Side-chain substitutions in an antibody Fv modelled against a DUF1653 domain-containing protein

The target was a DUF1653 domain-containing protein, represented by this sequence: MTEIKPGKYKHFKGAVYEVLGIAKHSETLDELVLYQHDGQYWVRPVAMFLETIERSGRIMPRFEFIGE

The starting binder was an antibody Fv: VH: EVQLVESGPALVKPTQTLTLTCSFSGFSLSTSTITVSWIRQPPGKALEWLALILSNPAVLYITYSSSLKTRLTISKDTSKSQVVLTMTNMDPVDTATYYCARLLAISPGSYLAFSLWGRGTLVTVSS VL: QPVLTQPPSASGTPGQRVTISCSGSSSNIGSNGVSWYQQVPGTAPKLLIYGNSKRASGVPDRFSGSKSATSASLAISGLQSEDEADYYCAARESRNPLNAVFGGGTKLTVL

The two are predicted to dock like this:
Amino acid sequence: MTEIKPGKYKHFKGAVYEVLGIAKHSETLDELVLYQHDGQYWVRPVAMFLETIERSGRIMPRFEFIGE
Amino acid sequence: EVQLVESGPALVKPTQTLTLTCSFSGFSLSTSTITVSWIRQPPGKALEWLALILSNPAVLYITYSSSLKTRLTISKDTSKSQVVLTMTNMDPVDTATYYCARLLAISPGSYLAFSLWGRGTLVTVSS
Amino acid sequence: QPVLTQPPSASGTPGQRVTISCSGSSSNIGSNGVSWYQQVPGTAPKLLIYGNSKRASGVPDRFSGSKSATSASLAISGLQSEDEADYYCAARESRNPLNAVFGGGTKLTVL
């Protein structure tokens, strides 16, 4: 269903996040992206991780893969 | 400029598996993000969304209509610049024009904007 | 269960303003944006409005969209004979997964 390559992703605000993998919520089974920044773990629903933003008339990804 | 063209059989017998192909020009699946849906329309009836694939070198995301998910498989063929839909156990009620469409954006608190459509291909399911 | 509900038909005379409603729920329209499509018979749908009110490229400004808590509206001002078509709204079912749903469509007749 969902494959997201582990590695570094640039947030549209410029910060770099380390995607570790995909987890499932144990109660709902919703797929969540697990990622890390400055020692803090975060989760985000897959659909929200894949969202785009509009900036200066351009449509760009919220998180863009930049390397492993 | 991106163009989408649907292809597949015009006639399918009940119980057979339908395979449809959406071919791209002016865009590479291997290097660019593409988000494509399949949508069908029975003659004289409303549009019905079937499936979505979002793909780039780092991401593959697939989701299906809840009512049809057990019959549908969507995939990509990067070497041929194609997206493929299969639908199992076809029935006469599945007679429809099948479209592939590209999405403009997936914005927060927003929508799927189908900005570019193929011309559609009519599939008739009959004995 | 309920999808987006549209009136099955609408009509107007040239030069008038017509509106087409799209009724949903807090979980789809209330939580997500709405897009609108024009379909001339025998052709593929064409995107008119996305993000509730943003016009797609090349769409005249006489087409406009708006949204309330659980419904959306497409307005066509200065109605023209070429506006005779079927009109569909669409929205996401939820924020996750990325499933879409279409309204039942409205056949617009220009008298």

Residues are numbered sequentially along each chain, without an antibody numbering scheme. Binder residues carry a VH or VL prefix, and all others belong to the target. Every structure and outcome here reflects a computed prediction of the interface, and none was measured in the laboratory.

The site included the target's N-terminal strand, a helical patch containing Val46, Ala47 and Leu50, and the polar stretch from Glu51 to Glu54. At the outset, CDR-H2 and the adjoining framework formed backbone hydrogen bonds with Met1, Glu3 and Lys5, while CDR-H2 side chains covered Leu50. CDR-H3 lay against Glu51, Thr52 and Ile59, CDR-L3 rested on Ala47, and VL Lys54 paired with Glu54. Each round was built on and compared with the best design so far, called the working design.

In the first round, VH I106Q left predicted binding level with the starting design. VH Ile106, in CDR-H3, had packed against Glu51 and hydrogen-bonded to Thr52 through its backbone. The glutamine held no stable contact, and VH Pro108 also lost its packing on Glu51. These losses do not explain the unchanged result, and the substitution was not kept.

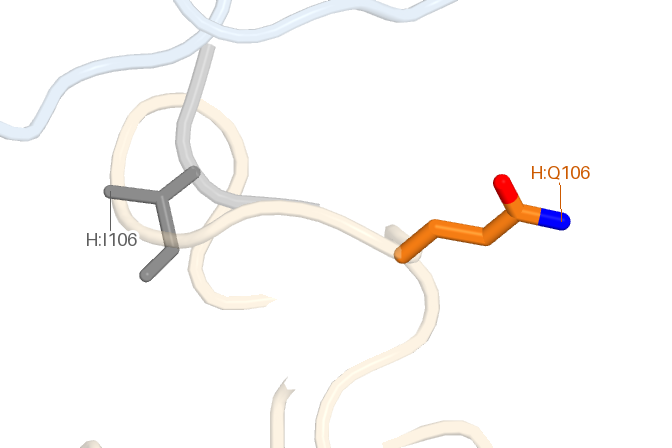
VH I106Q, with the old binder laid onto the new pose and the old side chain gray and the new one orange; target residues, blue in these close-ups, are too distant to be drawn. Here and below, any dashes link polar atoms that lie close in one sampled model; the text goes by what most predictions agree on, which may be fewer bonds.

With VL P97T, the binder was predicted to be tighter, and this variant became the working design. The CDR-L3 proline had made no lasting contact, and the threonine only grazed Ala47. So slight a contact hardly accounts for the gain; removing the proline ring may have let the loop settle better against the helix.

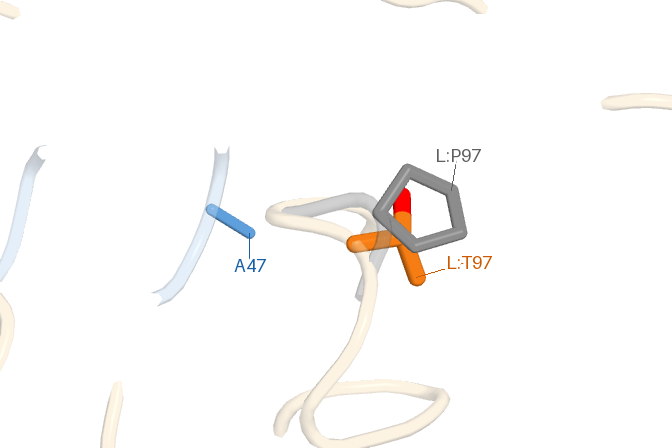
VL P97T beside target Ala47.

After VH P108E + VL R95P, the predicted affinity was lower. VL Arg95 had packed on Met48 and formed a salt bridge with Glu51, and the proline retained only the packing. VH Glu108 brushed Thr52 and Arg62, much as its predecessor had, while VL Asn96 gained packing on Asp30. A new proline could have strained CDR-L3, although this round did not separate the two substitutions.

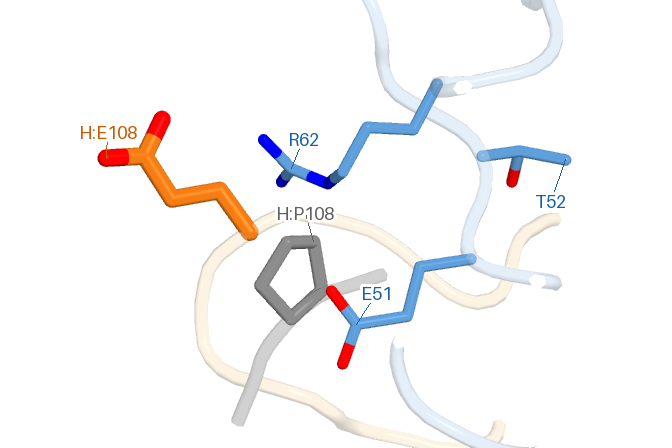
VH P108E with target Glu51, Thr52 and Arg62.

VH V59I produced no change in predicted binding and was set aside. The CDR-H2 valine had packed against both Ile4 and Leu50, whereas the isoleucine held only Leu50. This hydrophobic patch seemed to accept either branched side chain, with no evident benefit from the extra carbon here.

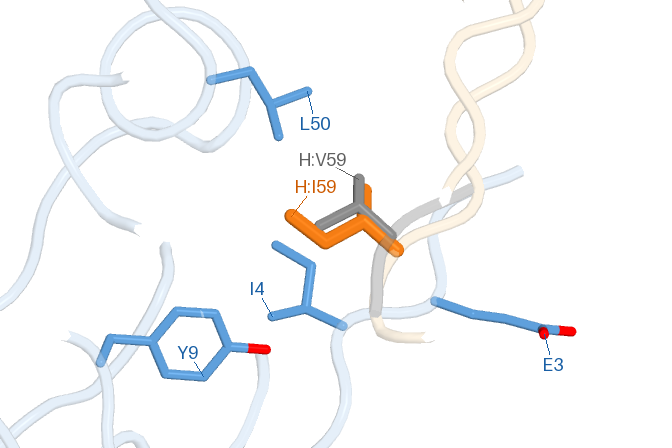
VH V59I among target Glu3, Ile4, Tyr9 and Leu50.

When VH S107N was made, predicted binding stayed where it was. The CDR-H3 serine had lightly touched Glu51 and Thr52, and the asparagine extended that light contact to Ile53 and Glu54. Its amide formed no firm interaction, and the serine was retained.

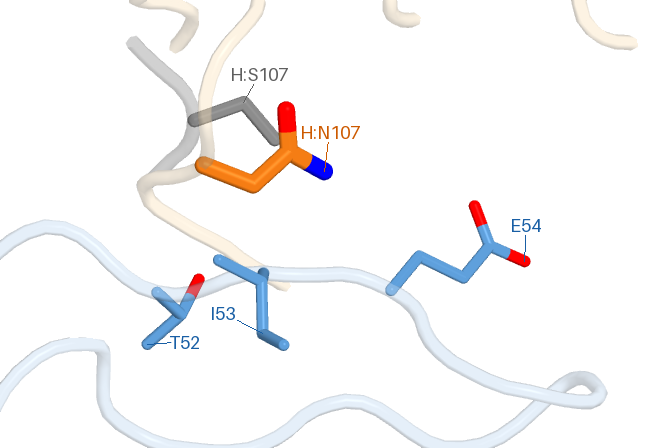
VH S107N with target Thr52, Ile53 and Glu54.

VH A105F + VH S107K brought predicted binding down. VH Ala105 had packed on Ile59, but the phenylalanine lay against Glu51 and Thr52 instead. The lysine found no steady partner, despite the acidic residues in this region. Between the two, VH Ile106 lost its packing on Glu51 and its backbone-to-backbone bond with Thr52, suggesting that one or both larger side chains had displaced CDR-H3.

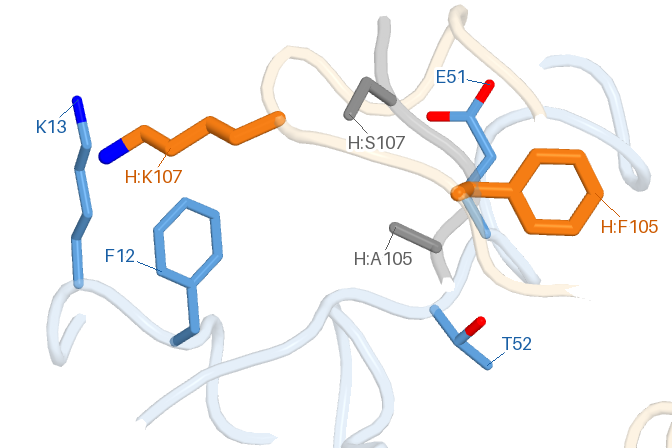
VH A105F + VH S107K with target Phe12, Lys13, Glu51 and Thr52, the old binder laid onto the new pose.

The variant VL R92F + VL L98V was predicted to bind far more loosely. In CDR-L3, the phenylalanine could not replace the salt bridge from VL Arg92 to Glu51, and the shorter valine only skimmed Ala47, where the leucine had packed. The pose shifted: VH Thr35, VH Leu104 and VH Ala105 engaged Thr52, while earlier CDR-H3 contacts with Ile59, Glu51 and Thr52 were lost. Either the missing charge or the reduced packing could have loosened the light chain's hold.

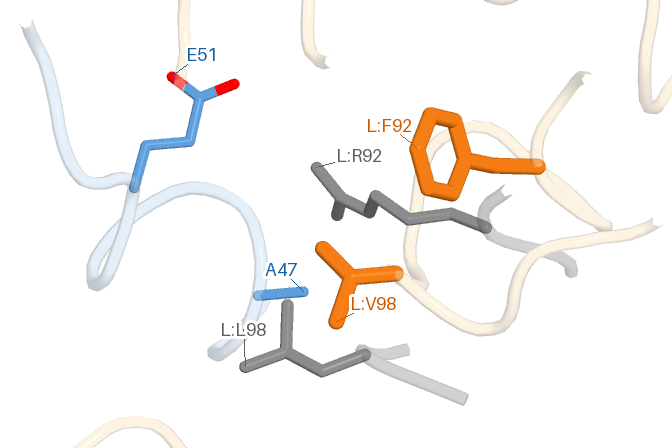
VL R92F + VL L98V with target Ala47 and Glu51.

After VH L54P + VL T97H, the expected affinity was much lower. VH Leu54 had packed on Leu50, and VL Thr97 had been at the margin of Ala47. The variant could not be placed on the target with confidence, so its contacts were unknown. Proline removes both the leucine's reach and a backbone hydrogen-bond donor, which might have disturbed CDR-H2, but the histidine may also have contributed.

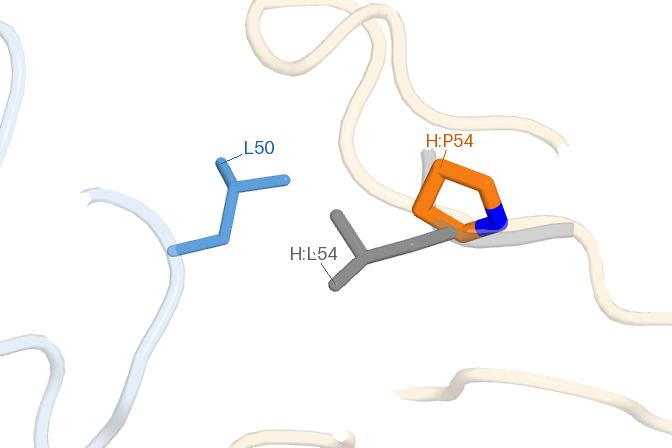
VH L54P near target Leu50, with the variant laid onto the earlier design's pose.

The result of VH L60Y + VH S107K was far weaker predicted binding. VH Leu60 had packed on Met1 and Glu3 and paired with the Glu3 backbone. The variant adopted a different pose, in which the tyrosine bonded to the backbone of Lys24 and packed on Lys24 and Ser26, while the lysine just reached Tyr41. The ring may have fitted poorly along the N-terminal strand, although VH S107K had now appeared in two unfavorable pairs.

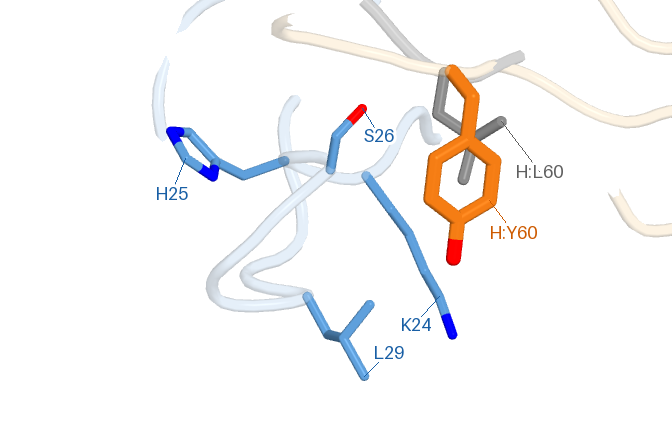
VH L60Y with target Lys24, His25, Ser26 and Leu29, the old binder laid onto the new pose.

When VH P57S + VH Y61L was introduced into CDR-H2, predicted binding fell sharply. The serine, like the proline before it, made only glancing contact with Lys5. VH Tyr61 had spanned Thr2, Val46 and Leu50, linking the target's strand and helix, whereas the leucine reached Leu50 alone. Loss of that broad aromatic surface was a plausible cause, though a more flexible loop without the proline could not be excluded.

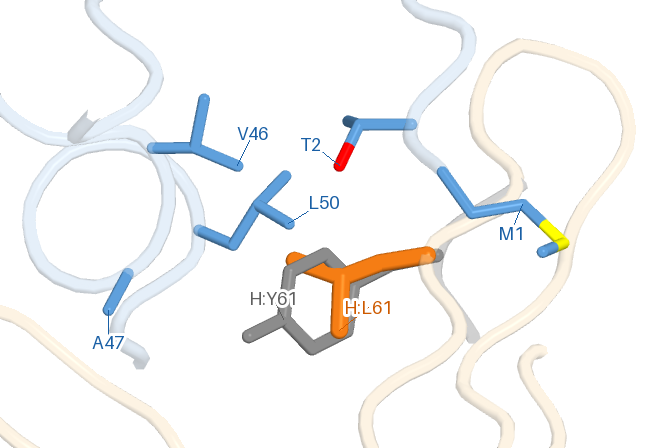
VH Y61L with target Met1, Thr2, Val46, Ala47 and Leu50.

VH P108E + VH A113K raised predicted binding, and both CDR-H3 substitutions entered the working design. VH Pro108 had touched the target only lightly, but the glutamate now formed a salt bridge with Arg55. Neither alanine nor lysine at VH 113 held a steady contact. VL Asn96 gained packing on Asp30, and VL Lys54 lost its bridge to Glu54. Better charge matching may have helped, but neither substitution was tested alone. The result also cast suspicion on VL R95P, the earlier partner of VH P108E.

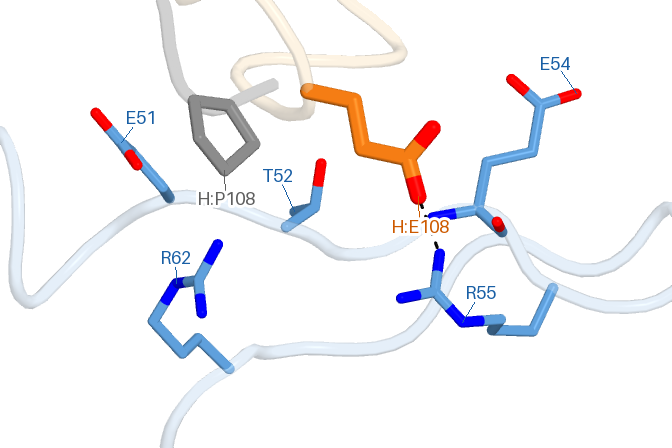
VH P108E with target Glu51, Thr52, Glu54, Arg55 and Arg62.

With VH T35R, the binder was predicted to be on a par with the working design. The CDR-H1 threonine had made no stable contact, and the arginine just reached Thr52 without finding an acidic partner. Packing of VH Val59 on Ile4 and of VL Asn96 on Asp30 disappeared. The substitution was not adopted.

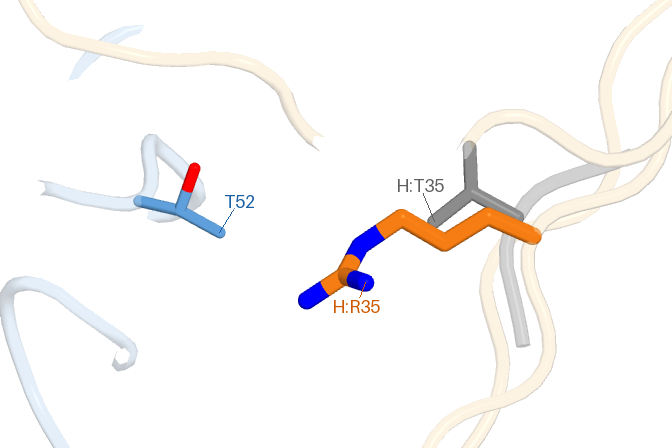
VH T35R beside target Thr52.

After VH A105Y + VL T97L, the computed affinity dropped. The alanine had lightly touched Thr52 and Ile59, and the tyrosine kept only the touch on Thr52. The leucine remained marginal to Ala47, while VH Ile62 gained packing on Met1. These small changes explained little, but both aromatic replacements at VH 105 had lost Ile59, hinting that a ring fitted poorly there.

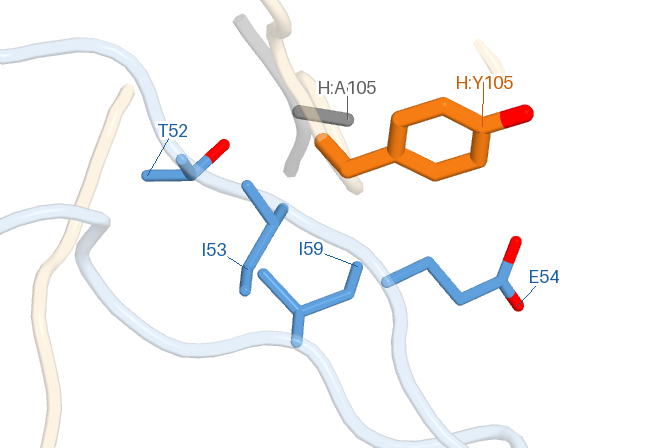
VH A105Y with target Thr52, Ile53, Glu54 and Ile59.

VH A58L on its own gave weaker predicted binding. The leucine preserved the alanine's backbone bond with Lys5 and its packing on Phe65, and added packing on Lys5. However, VH Leu54 came away from Leu50, and VL Asn96 from Asp30. The extra bulk appeared to gain a local contact at the expense of the seating of CDR-H2 as a whole.

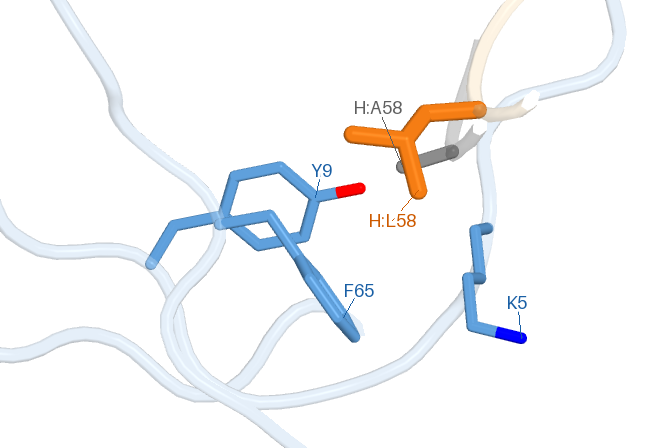
VH A58L with target Lys5, Tyr9 and Phe65.

When VL Y50H + VL R95S was made, predicted binding held steady, and the working design was left unchanged. The framework tyrosine had only brushed Glu54, and the histidine made no lasting contact. The serine gave up the arginine's Met48 packing and Glu51 salt bridge for light contacts with Pro45, Ala47 and Met48. That bridge therefore seemed dispensable, favoring backbone strain over lost charge as the explanation for the earlier VL R95P variant.

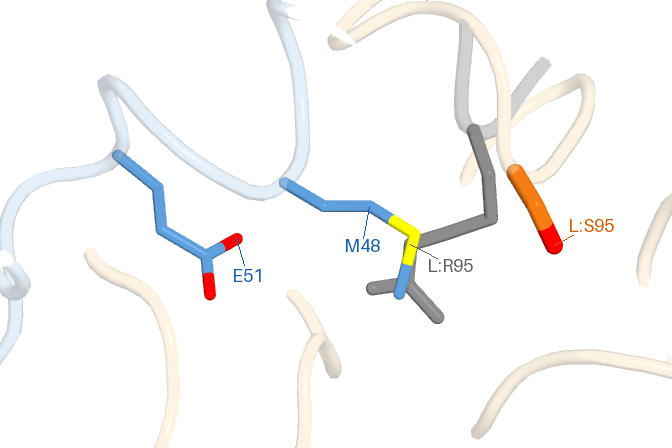
VL R95S with target Met48 and Glu51.

VH L104P + VL T97S lowered predicted binding substantially. The proline packed on Ile59, which the leucine had only grazed, and the serine kept the threonine's faint contact with Ala47. The contacts did not explain the loss. Proline may have distorted CDR-H3, or the threonine's methyl group may have mattered within CDR-L3.

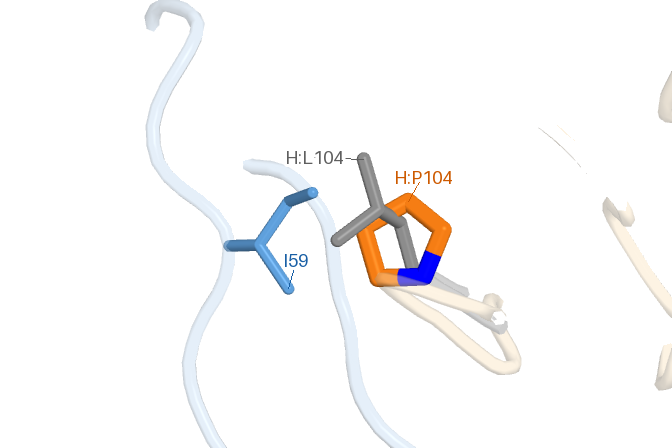
VH L104P beside target Ile59.

With VH V59I + VH L103V, the binder was predicted to be tighter, and both substitutions were kept. This time the isoleucine packed on both Ile4 and Leu50, as the valine had. Neither residue at VH 103 made steady contact with the target. Since VH V59I alone had been neutral in an earlier background, the gain may have come from VH Val103 reshaping the base of CDR-H3, or from the combination.

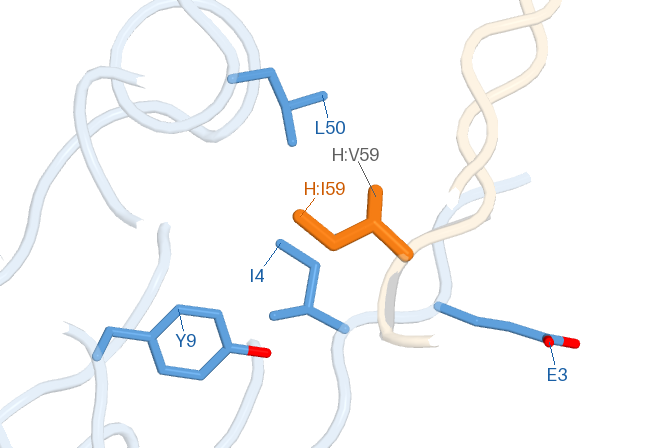
VH V59I with target Glu3, Ile4, Tyr9 and Leu50.

This last variant was the best overall, with a confidently modelled interface and predicted binding far better than at the start. It carried VH V59I + VH L103V + VH P108E + VH A113K + VL P97T: VH: EVQLVESGPALVKPTQTLTLTCSFSGFSLSTSTITVSWIRQPPGKALEWLALILSNPAILYITYSSSLKTRLTISKDTSKSQVVLTMTNMDPVDTATYYCARVLAISEGSYLKFSLWGRGTLVTVSS VL: QPVLTQPPSASGTPGQRVTISCSGSSSNIGSNGVSWYQQVPGTAPKLLIYGNSKRASGVPDRFSGSKSATSASLAISGLQSEDEADYYCAARESRNTLNAVFGGGTKLTVL

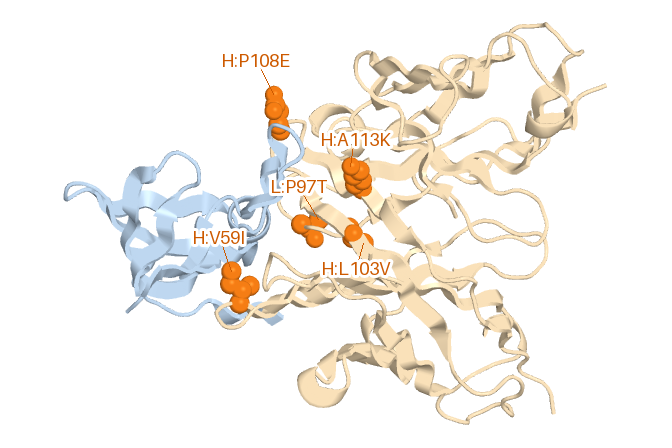
The whole final complex, with the target pale blue, the binder pale orange and side chains that differ from the start shown as orange spheres.

Taken together, the predictions favored a binder whose backbone paired with Met1, Glu3 and Lys5 and whose hydrophobic side chains covered the surface around Leu50. This meant leucines at VH 54 and VH 60, a small alanine at VH 58 against Phe65, valine or isoleucine at VH 59, and a broad tyrosine at VH 61. On the helix, they favored VL Leu98 against Ala47, flanked by threonine at VL 97, with VL Asn96 hydrogen-bonding to Asp30.

The polar stretch was best served by small residues and matched charges. In the final model, VH Ala105 and VH Ser107 paired with the Thr52 backbone, and the serine also bonded to Glu51 and Arg62. VL Arg92 bridged to Glu51 and VH Lys113 to Glu54, whereas the bridge from VH Glu108 to Arg55 did not persist. The predictions disfavored leucine at VH 58 and, less certainly because they were tried only in pairs, aromatic rings at VH 60 or VH 105, lysine at VH 107, smaller side chains at VH 61 or VL 98, loss of the charge at VL 92, and new prolines at VH 54, VH 104 or VL 95.